# Mutating an antibody Fv against a Clostridioides DUF6877 family protein

The starting design is an antibody Fv that sits across a largely helical surface of its target, a DUF6877 family protein from Clostridioides.

Starting design: VH: QVQLQESGAGLVKPSETLSLTCGVAGGYFELHDWSWIRQPPGKGLEWIGEIDGDASTNYNPSLKSRVTISVDTSKSQFSLKLSSVTAADTAVYYCARNDLGGGDYSALDYWGQGTLVTVSS VL: DIQMTQSPSILSASVGDRVTITCRASQSISIRLAWYQQKPGKAPTLVIYDTSLRFSGVPSRFSGTESGTEFTLTISSLQPDDFATYYCQQYDSLPYTFGQGTKLEIK

Target: MKNKVEINNIQQLNDALNKYNIPFDVLSDIDRRICGWMATGGNEDDAYIKQQYRYVEKFINLFCD

Backbone model:
């Protein structure tokens, strides 16, 4: 099992992004998607936002120590 | 940053198998899904299928009986085989990277330059 | 399969013009729509993803919007580099499908 982190809310996302060394291009893409979604009237519990959690988890589990 | 390059024979005889390989340099090979797309000369784009790092595939139903996509993660390569080709399979074939942040299904953020495959006797 | 219908098929315009290209989905595709630019003899390049997000390096004159199942690519002030064929693509469900393309030509 290679899961180093589980992310299920924005606070846990922020904690993970502060703990692990995430390349700027990945951080920038995540920020764009989340901010864009919220600007259209979306909210934090939407599936689109939870997709970003799975993206960050996958990156950390594969490429971060 | 990421570069994709198609390779394989540019001429295939009718009823034979078209075979292409896409080499990937840079980037996060195991994180992404990888797609094959084709474009007949002067025409539009058709998605052929995709593969992930675990070799799980999705194929366009219009081609599913004839298509096989495979991956070799140790070489950062994925490949396409299309069997029983006809003149209708003449096209430029592209490999492309599925955008990671889109979830299960995503846009295609980086493409190879394309390779023309002609089906002719 | 979800059909993507682009209009117009050919659009003639001059440098500096504001142009719009439309793509209609045959059913709801949420925000899962991309726009690609393709120049002759070249591969497509991603311009817009998730309806309105500009891909890395894409100039701010490109924008995307939607209303229901109708999606619009807008170029606010056409530059010489923008003359190309544009394709939309849905990725809400398999198989991914593309519009038939819009050729943007110099007038």
């Amino acid at each position: 099992m290679k899961n180093k982190v589980e992310i299920n809310n924005i606070q846990q996302l922020n904690d993970a992004l502060n703990k692990y060394n995430i390349p700027f291009d990945v951080l920038s893409d995540i920020d764009r998607r989340i901010c864009g979604w919220m600007a259209t009237g979306g909210n934090e519990d939407d599936a689109y936002i939870k997709q970003q959690y799975r993206y960050v988890e996958k990156f950390i589990n594969l490429f971060c120590d | 940053q990421v570069q994709l390059q198609e390779s394989g024979a540019g001429l295939v005889k009718p009823s034979e198998t078209l075979s292409l390989t896409c080499g990937v340099a840079g980037g996060y090979f195991e994180l992404h899904d990888w797609s094959w797309i084709r474009q007949p000369p002067g025409k539009g784009l058709e998605w052929i299928g995709e593969i992930d790092g675990d070799a799980s595939t999705n194929y366009n139903p219009s081609l599913k009986s004839r298509v096989t996509i495979s991956v070799d993660t140790s070489k950062s390569q994925f490949s396409l085989k299309l069997s029983s080709v006809t003149a209708a399979d003449t096209a430029v074939y592209y490999c492309a990277r599925n955008d990671l942040g889109g979830g299960d299904y995503s846009a295609l953020d980086y493409w190879g330059q394309g390779t023309l495959v002609t089906v002719s006797s | 399969d979800i059909q993507m219908t682009q209009s117009p098929s050919i659009l003639s315009a001059s440098v500096g013009d504001r142009v719009t290209i439309t793509c209609r989905a045959s059913q709801s595709i949420s925000i899962r729509l991309a726009w690609y630019q393709q120049k002759p003899g070249k591969a497509p390049t991603l311009v817009i993803y998730d309806t309105s997000l500009r891909f890395s390096g894409v100039p701010s004159r490109f924008s995307g919007t939607e209303s229901g199942t109708e999606f619009t690519l807008t170029i606010s002030s056409l530059q010489p580099d923008d003359f190309a064929t544009y394709y939309c693509q849905q990725y809400d469900s398999l198989p991914y499908t593309f519009g038939q393309g819009t050729k943007l030509e110099i007038k």

With each chain numbered sequentially, heavy-chain Y28 and L31 in CDR-H1 rest on target F59 and F63, while CDR-H3 reaches target Q51, Q52 and Y55. Light-chain I31 lies against target W37 and Y48. Heavy-chain D99 and light-chain D50 both form salt bridges with target R33.

All structures and binding effects here are computed, and none is an experimental measurement. Each candidate is made from, and compared with, the current lead, meaning the best design so far.

1. True or false: light-chain L53T with S56F strengthens binding to the target. False; predicted binding gets weaker, and the starting design stays. Light-chain L53 had rested against target R33, while S56 only grazed target R32. The candidate cannot be placed reliably on the target, so its contacts offer no explanation, and neither mutation can be singled out.

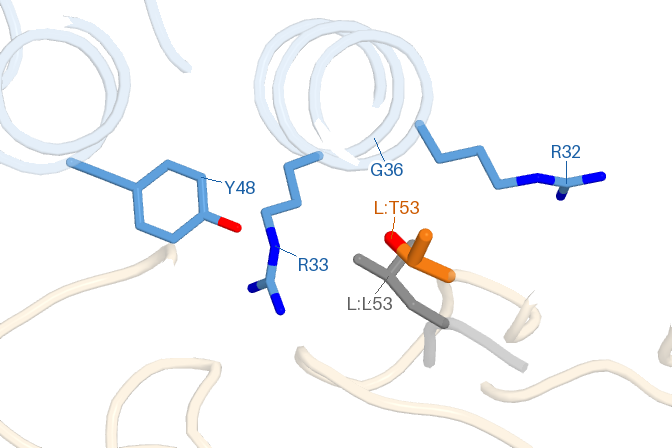
Light-chain L53T near target R32, R33, G36 and Y48, with the old side chain gray, the new one orange and target residues blue. The close-ups each come from a single predicted structure, whose polar contacts are dashed; the description keeps to bonds found in a majority of the models.

2. Does heavy-chain L100Q with light-chain S52F weaken binding? No, the pair is predicted to strengthen it, and both are carried forward. The glutamine keeps leucine's contact with target Y55, adds packing against R33 and hydrogen-bonds to target Q51 and Q52. The phenylalanine reaches target T40, where serine had no stable contact, and CDR-H1 gains contacts with target Y55 and L62. Either mutation, or both, could account for the gain.

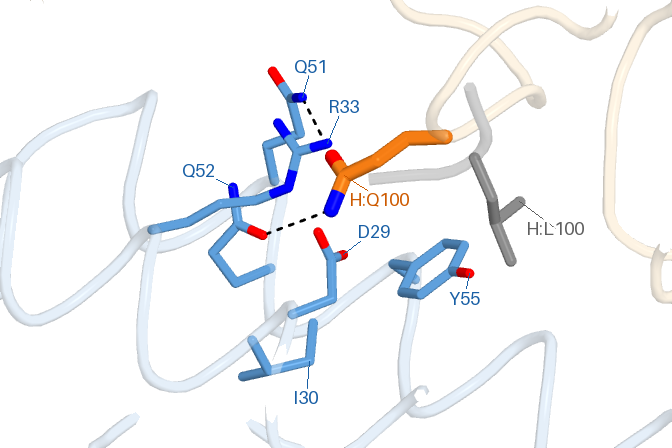
Heavy-chain L100Q among target D29, I30, R33, Q51, Q52 and Y55.

3. Tighter or looser binding after heavy-chain D99Y? Looser, by prediction, so the current lead stands. Tyrosine replaces the salt bridge to target R33 with hydrogen bonds and packing against target D29 and R33. Meanwhile, heavy-chain E30 leaves target L62, and heavy-chain H32 loses its hydrogen bond to target Y55. The bulky ring may gain local contacts at the expense of the wider fit.

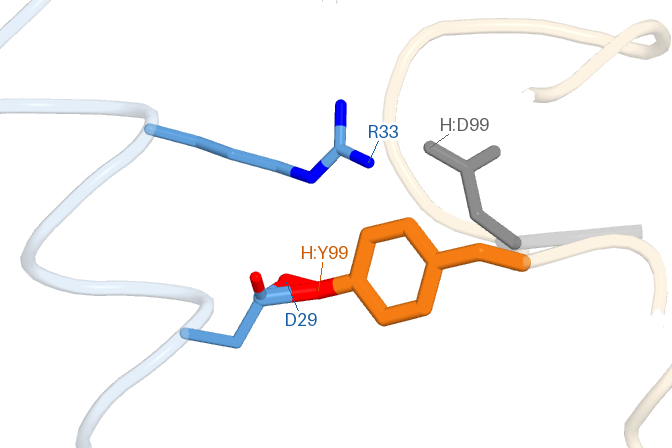
Heavy-chain D99Y beside target D29 and R33.

4. Does the candidate with heavy-chain Y28L and Q100S retain less affinity than the current lead? Yes, it is predicted to retain less and is dropped. Leucine still meets target F59 and F63 but lacks tyrosine's hydrogen bond to D25 and contact with V26. Serine keeps target Y55 but gives up glutamine's contacts with R33, Q51 and Q52. Shorter reach at either position could explain the loss.

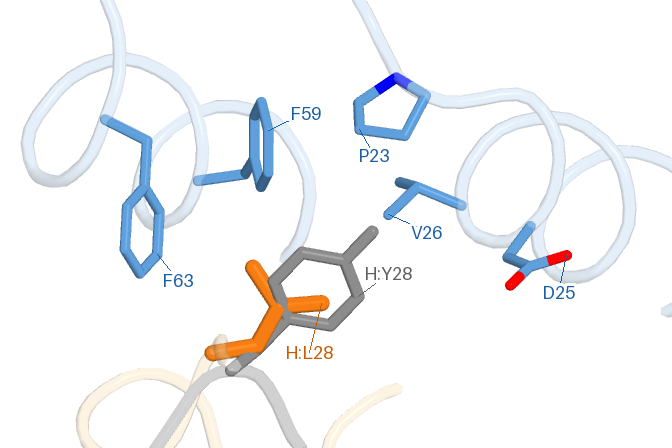
Heavy-chain Y28L near target P23, D25, V26, F59 and F63.

5. What is the net effect of adding light-chain R32Y and R54L? A net gain in predicted binding, making this the current lead. At light-chain position 32, arginine only brushed target Q51, whereas tyrosine packs against it and forms a hydrogen bond; heavy-chain Q100 loses its own bond to that residue. Light-chain position 54 hardly meets target R32 before or after. The tyrosine is thus the likelier contributor, though this candidate does not isolate it.

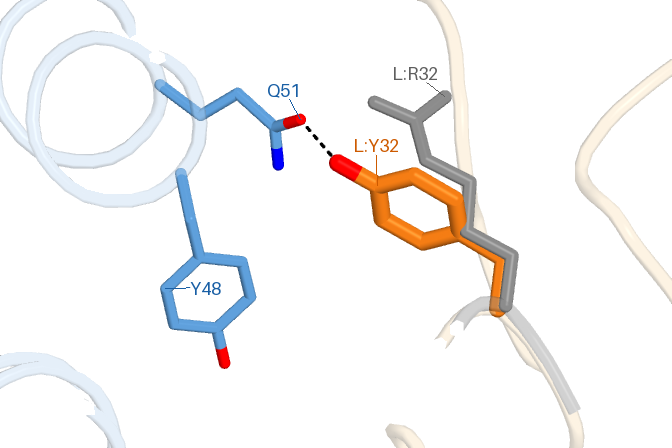
Light-chain R32Y beside target Y48 and Q51.

6. Relative to the current lead, is the heavy-chain Q100G candidate a tighter or a looser binder? Neither; predicted affinity is about the same, and glutamine stays. Glycine gives up packing against target R33 and Y55 and the hydrogen bond to Q52. However, the backbone of heavy-chain G101 now bonds to target Q52, so a more flexible loop may compensate.

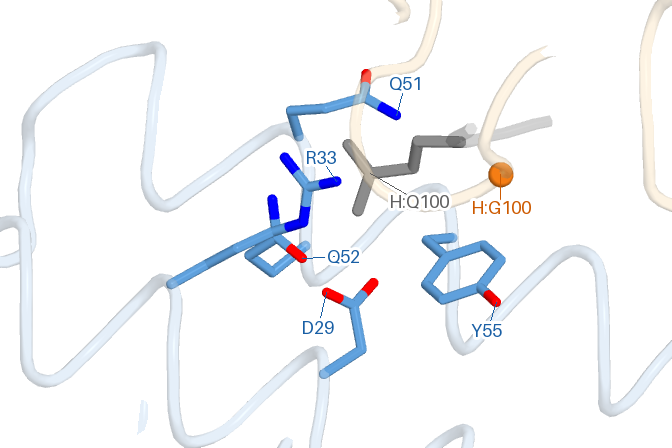
Heavy-chain Q100G with target D29, R33, Q51, Q52 and Y55.

7. True or false: light-chain F52V with L54F strengthens binding. False; modelled binding gets weaker, and neither is kept. Valine loses the contact that light-chain F52 made with target T40, while the new F54 bonds to target R32 through its backbone. That bond may not make up for the lost aromatic packing, although the two effects cannot be separated.

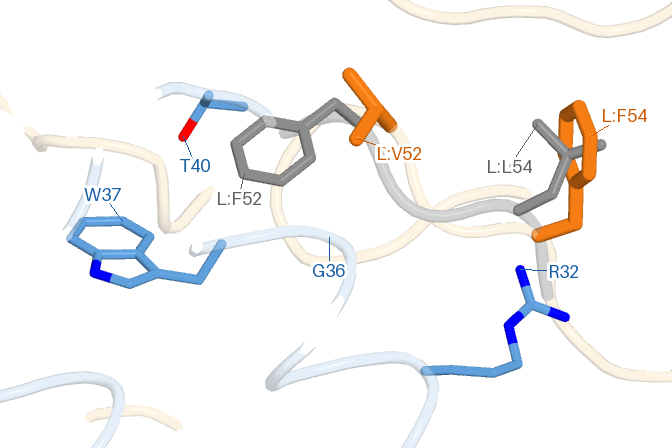
Light-chain F52V and L54F near target R32, G36, W37 and T40.

8. Does light-chain Y32G weaken binding? Yes, the predicted loss is large, and tyrosine stays. Glycine provides neither the packing nor the hydrogen bond to target Q51. Heavy-chain Y105 picks up contacts with target Y48 and Q51, while heavy-chain Y28 leaves target D25. This single mutation suggests that the ring and hydroxyl of light-chain Y32 are a valuable match for the target's glutamine.

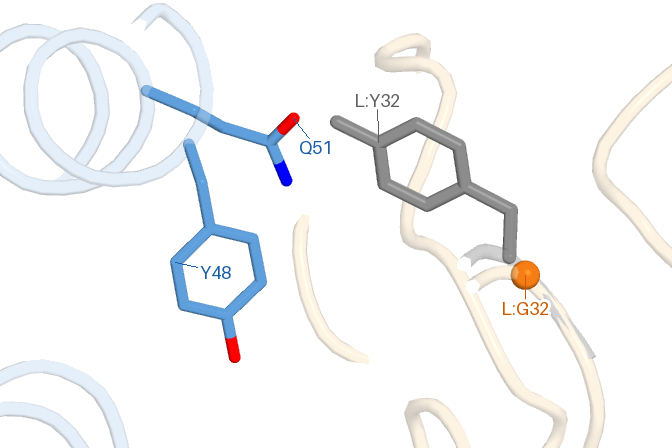
Light-chain Y32G beside target Y48 and Q51.

9. Tighter or looser binding after heavy-chain Q100L and Y105H? Far looser in the prediction, so both are discarded. Leucine holds on to target Y55 but loses R33 and cannot hydrogen-bond to Q52. Histidine loses tyrosine's faint contact with target Q51. Heavy-chain D99 also ends up near target D29, so repulsion between the two acids may add to the cost.

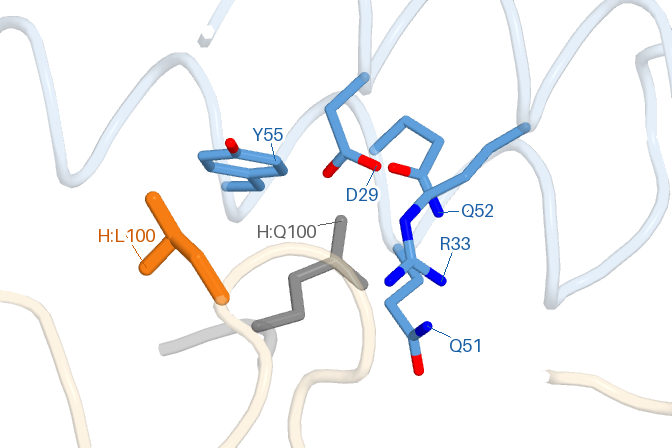
Heavy-chain Q100L among target D29, R33, Q51, Q52 and Y55.

10. Does the heavy-chain D99S candidate retain less affinity than the current lead? No, it is predicted to hold more, and it takes over. Serine swaps the salt bridge to target R33 for a hydrogen bond, and heavy-chain Y28 shifts from target D25 and V26 to P23. A small, neutral side chain plausibly serves target R33 without tyrosine's bulk or an extra negative charge in the neighbourhood of target D29.

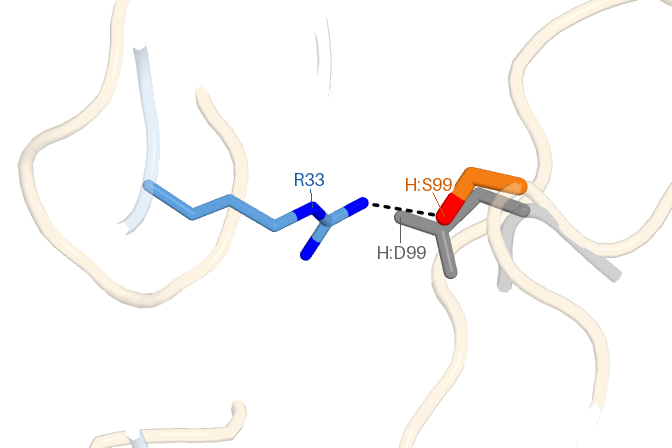
Heavy-chain D99S beside target R33.

11. What is the net effect of heavy-chain Y28I? A large net loss in computed binding, so the current lead is unchanged. Isoleucine touches target P23 and F63 but no longer F59. Heavy-chain L31 also loses its hold on target K58, and heavy-chain H32 leaves target Y55. The aromatic ring may help seat the whole CDR-H1 loop.

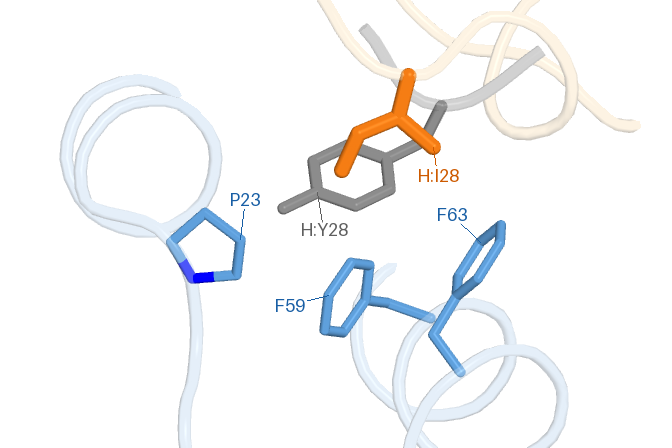
Heavy-chain Y28I near target P23, F59 and F63.

12. Relative to the current lead, is the candidate with heavy-chain H32N and S99D a tighter or a looser binder? Much looser, as modelled, and it is set aside. Asparagine loses histidine's packing against target Y55. Aspartate restores the salt bridge to target R33 but sits near the like-charged D29, and heavy-chain Q100 loses its hydrogen bonds to target D29 and Q52. Candidate 10 suggests that the aspartate explains at least part of the loss.

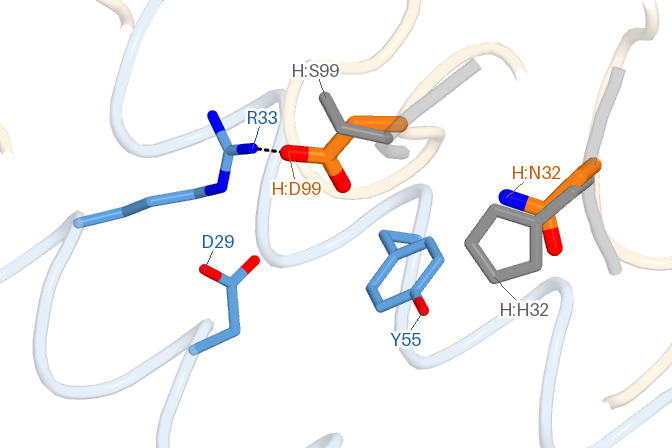
Heavy-chain S99D and H32N with target D29, R33 and Y55.

13. True or false: heavy-chain Y28I with Y105H strengthens binding. False; binding is expected to weaken, and neither is adopted. Here isoleucine keeps target P23, F59 and F63, and histidine skims target Q51 as tyrosine did. Yet heavy-chain L31 and H32 again lose their contacts with target K58 and Y55, respectively. This echo of candidate 11 points more to loop seating than to any one contact of the isoleucine.

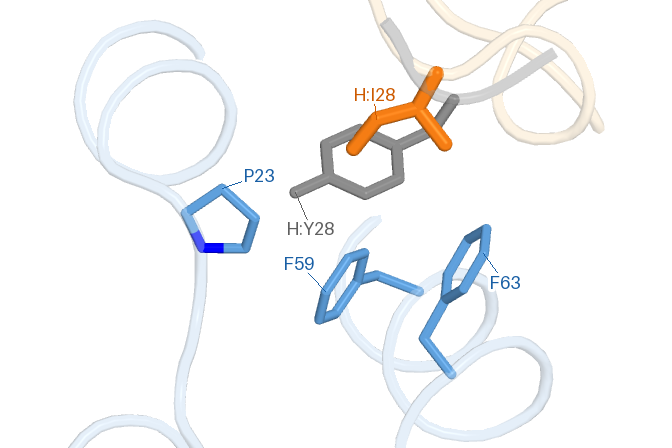
Heavy-chain Y28I with target P23, F59 and F63.

14. Does light-chain D50I weaken binding? Yes, predicted binding falls sharply, and aspartate stays. Isoleucine still lies against target Y48 but can form neither the hydrogen bond to it nor the salt bridge to target R33. Several heavy-chain contacts also rearrange. This site appears to need polar partners that hydrophobic packing cannot replace.

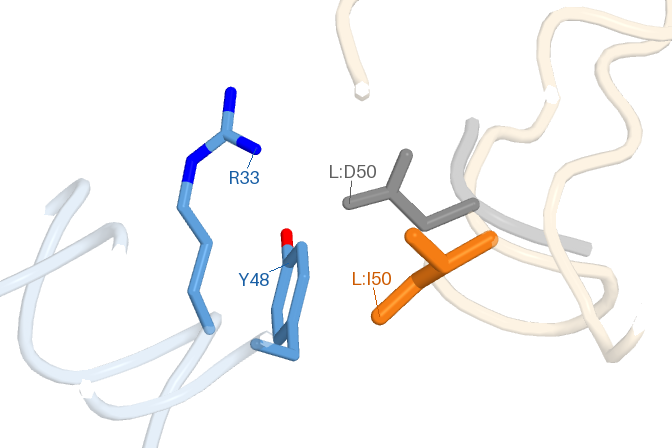
Light-chain D50I beside target R33 and Y48.

15. Tighter or looser binding after heavy-chain L31K and Q100H? Far looser, by prediction, and the current lead holds. The leucine had nestled against target Y55, K58 and F59, and the glutamine had bonded to target D29 and Q52. Lysine might be repelled by target K58, but with no dependable structure for this candidate, that remains a guess.

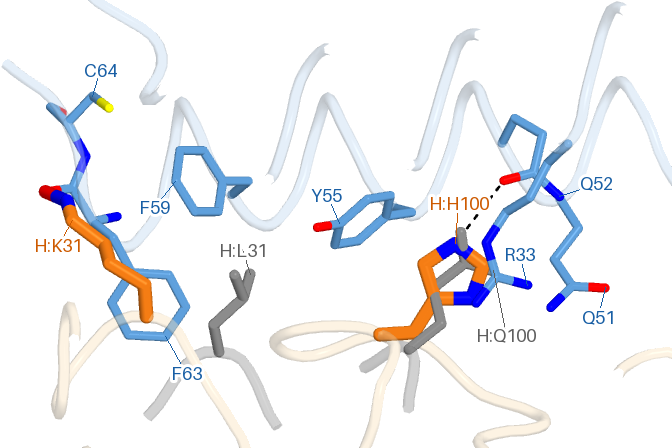
Heavy-chain Q100H and L31K near target R33, Q51, Q52, Y55, F59 and F63.

The best design overall is candidate 10, which is predicted to bind far better than the start and has a confidently modelled interface. It carries heavy-chain D99S and L100Q with light-chain R32Y, S52F and R54L.

Final design: VH: QVQLQESGAGLVKPSETLSLTCGVAGGYFELHDWSWIRQPPGKGLEWIGEIDGDASTNYNPSLKSRVTISVDTSKSQFSLKLSSVTAADTAVYYCARNSQGGGDYSALDYWGQGTLVTVSS VL: DIQMTQSPSILSASVGDRVTITCRASQSISIYLAWYQQKPGKAPTLVIYDTFLLFSGVPSRFSGTESGTEFTLTISSLQPDDFATYYCQQYDSLPYTFGQGTKLEIK

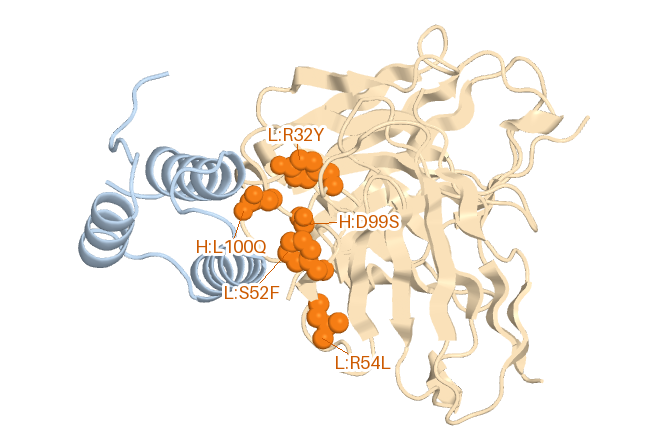
The final complex, with the target pale blue, the binder pale orange and side chains that differ from the start as orange spheres.

Around target R33, the predictions favor an acid at light-chain position 50, which also bonds to target Y48, and a small, neutral hydrogen-bonding residue at heavy-chain position 99. On the patch formed by target Y55, K58, F59 and F63, they favor aromatic heavy-chain Y28, supported by L31 and H32. Target Q51 is well served by light-chain Y32. Bulky, hydrophobic light-chain F52 and L53 seem to suit target T40 and R33, though the evidence comes only from paired mutations. At heavy-chain position 100, glutamine makes many contacts, yet glycine does about as well.

The predictions argue against aspartate or tyrosine at heavy-chain position 99, an aliphatic replacement for heavy-chain Y28, removing the side chain of light-chain Y32, and a hydrophobic residue in place of light-chain D50.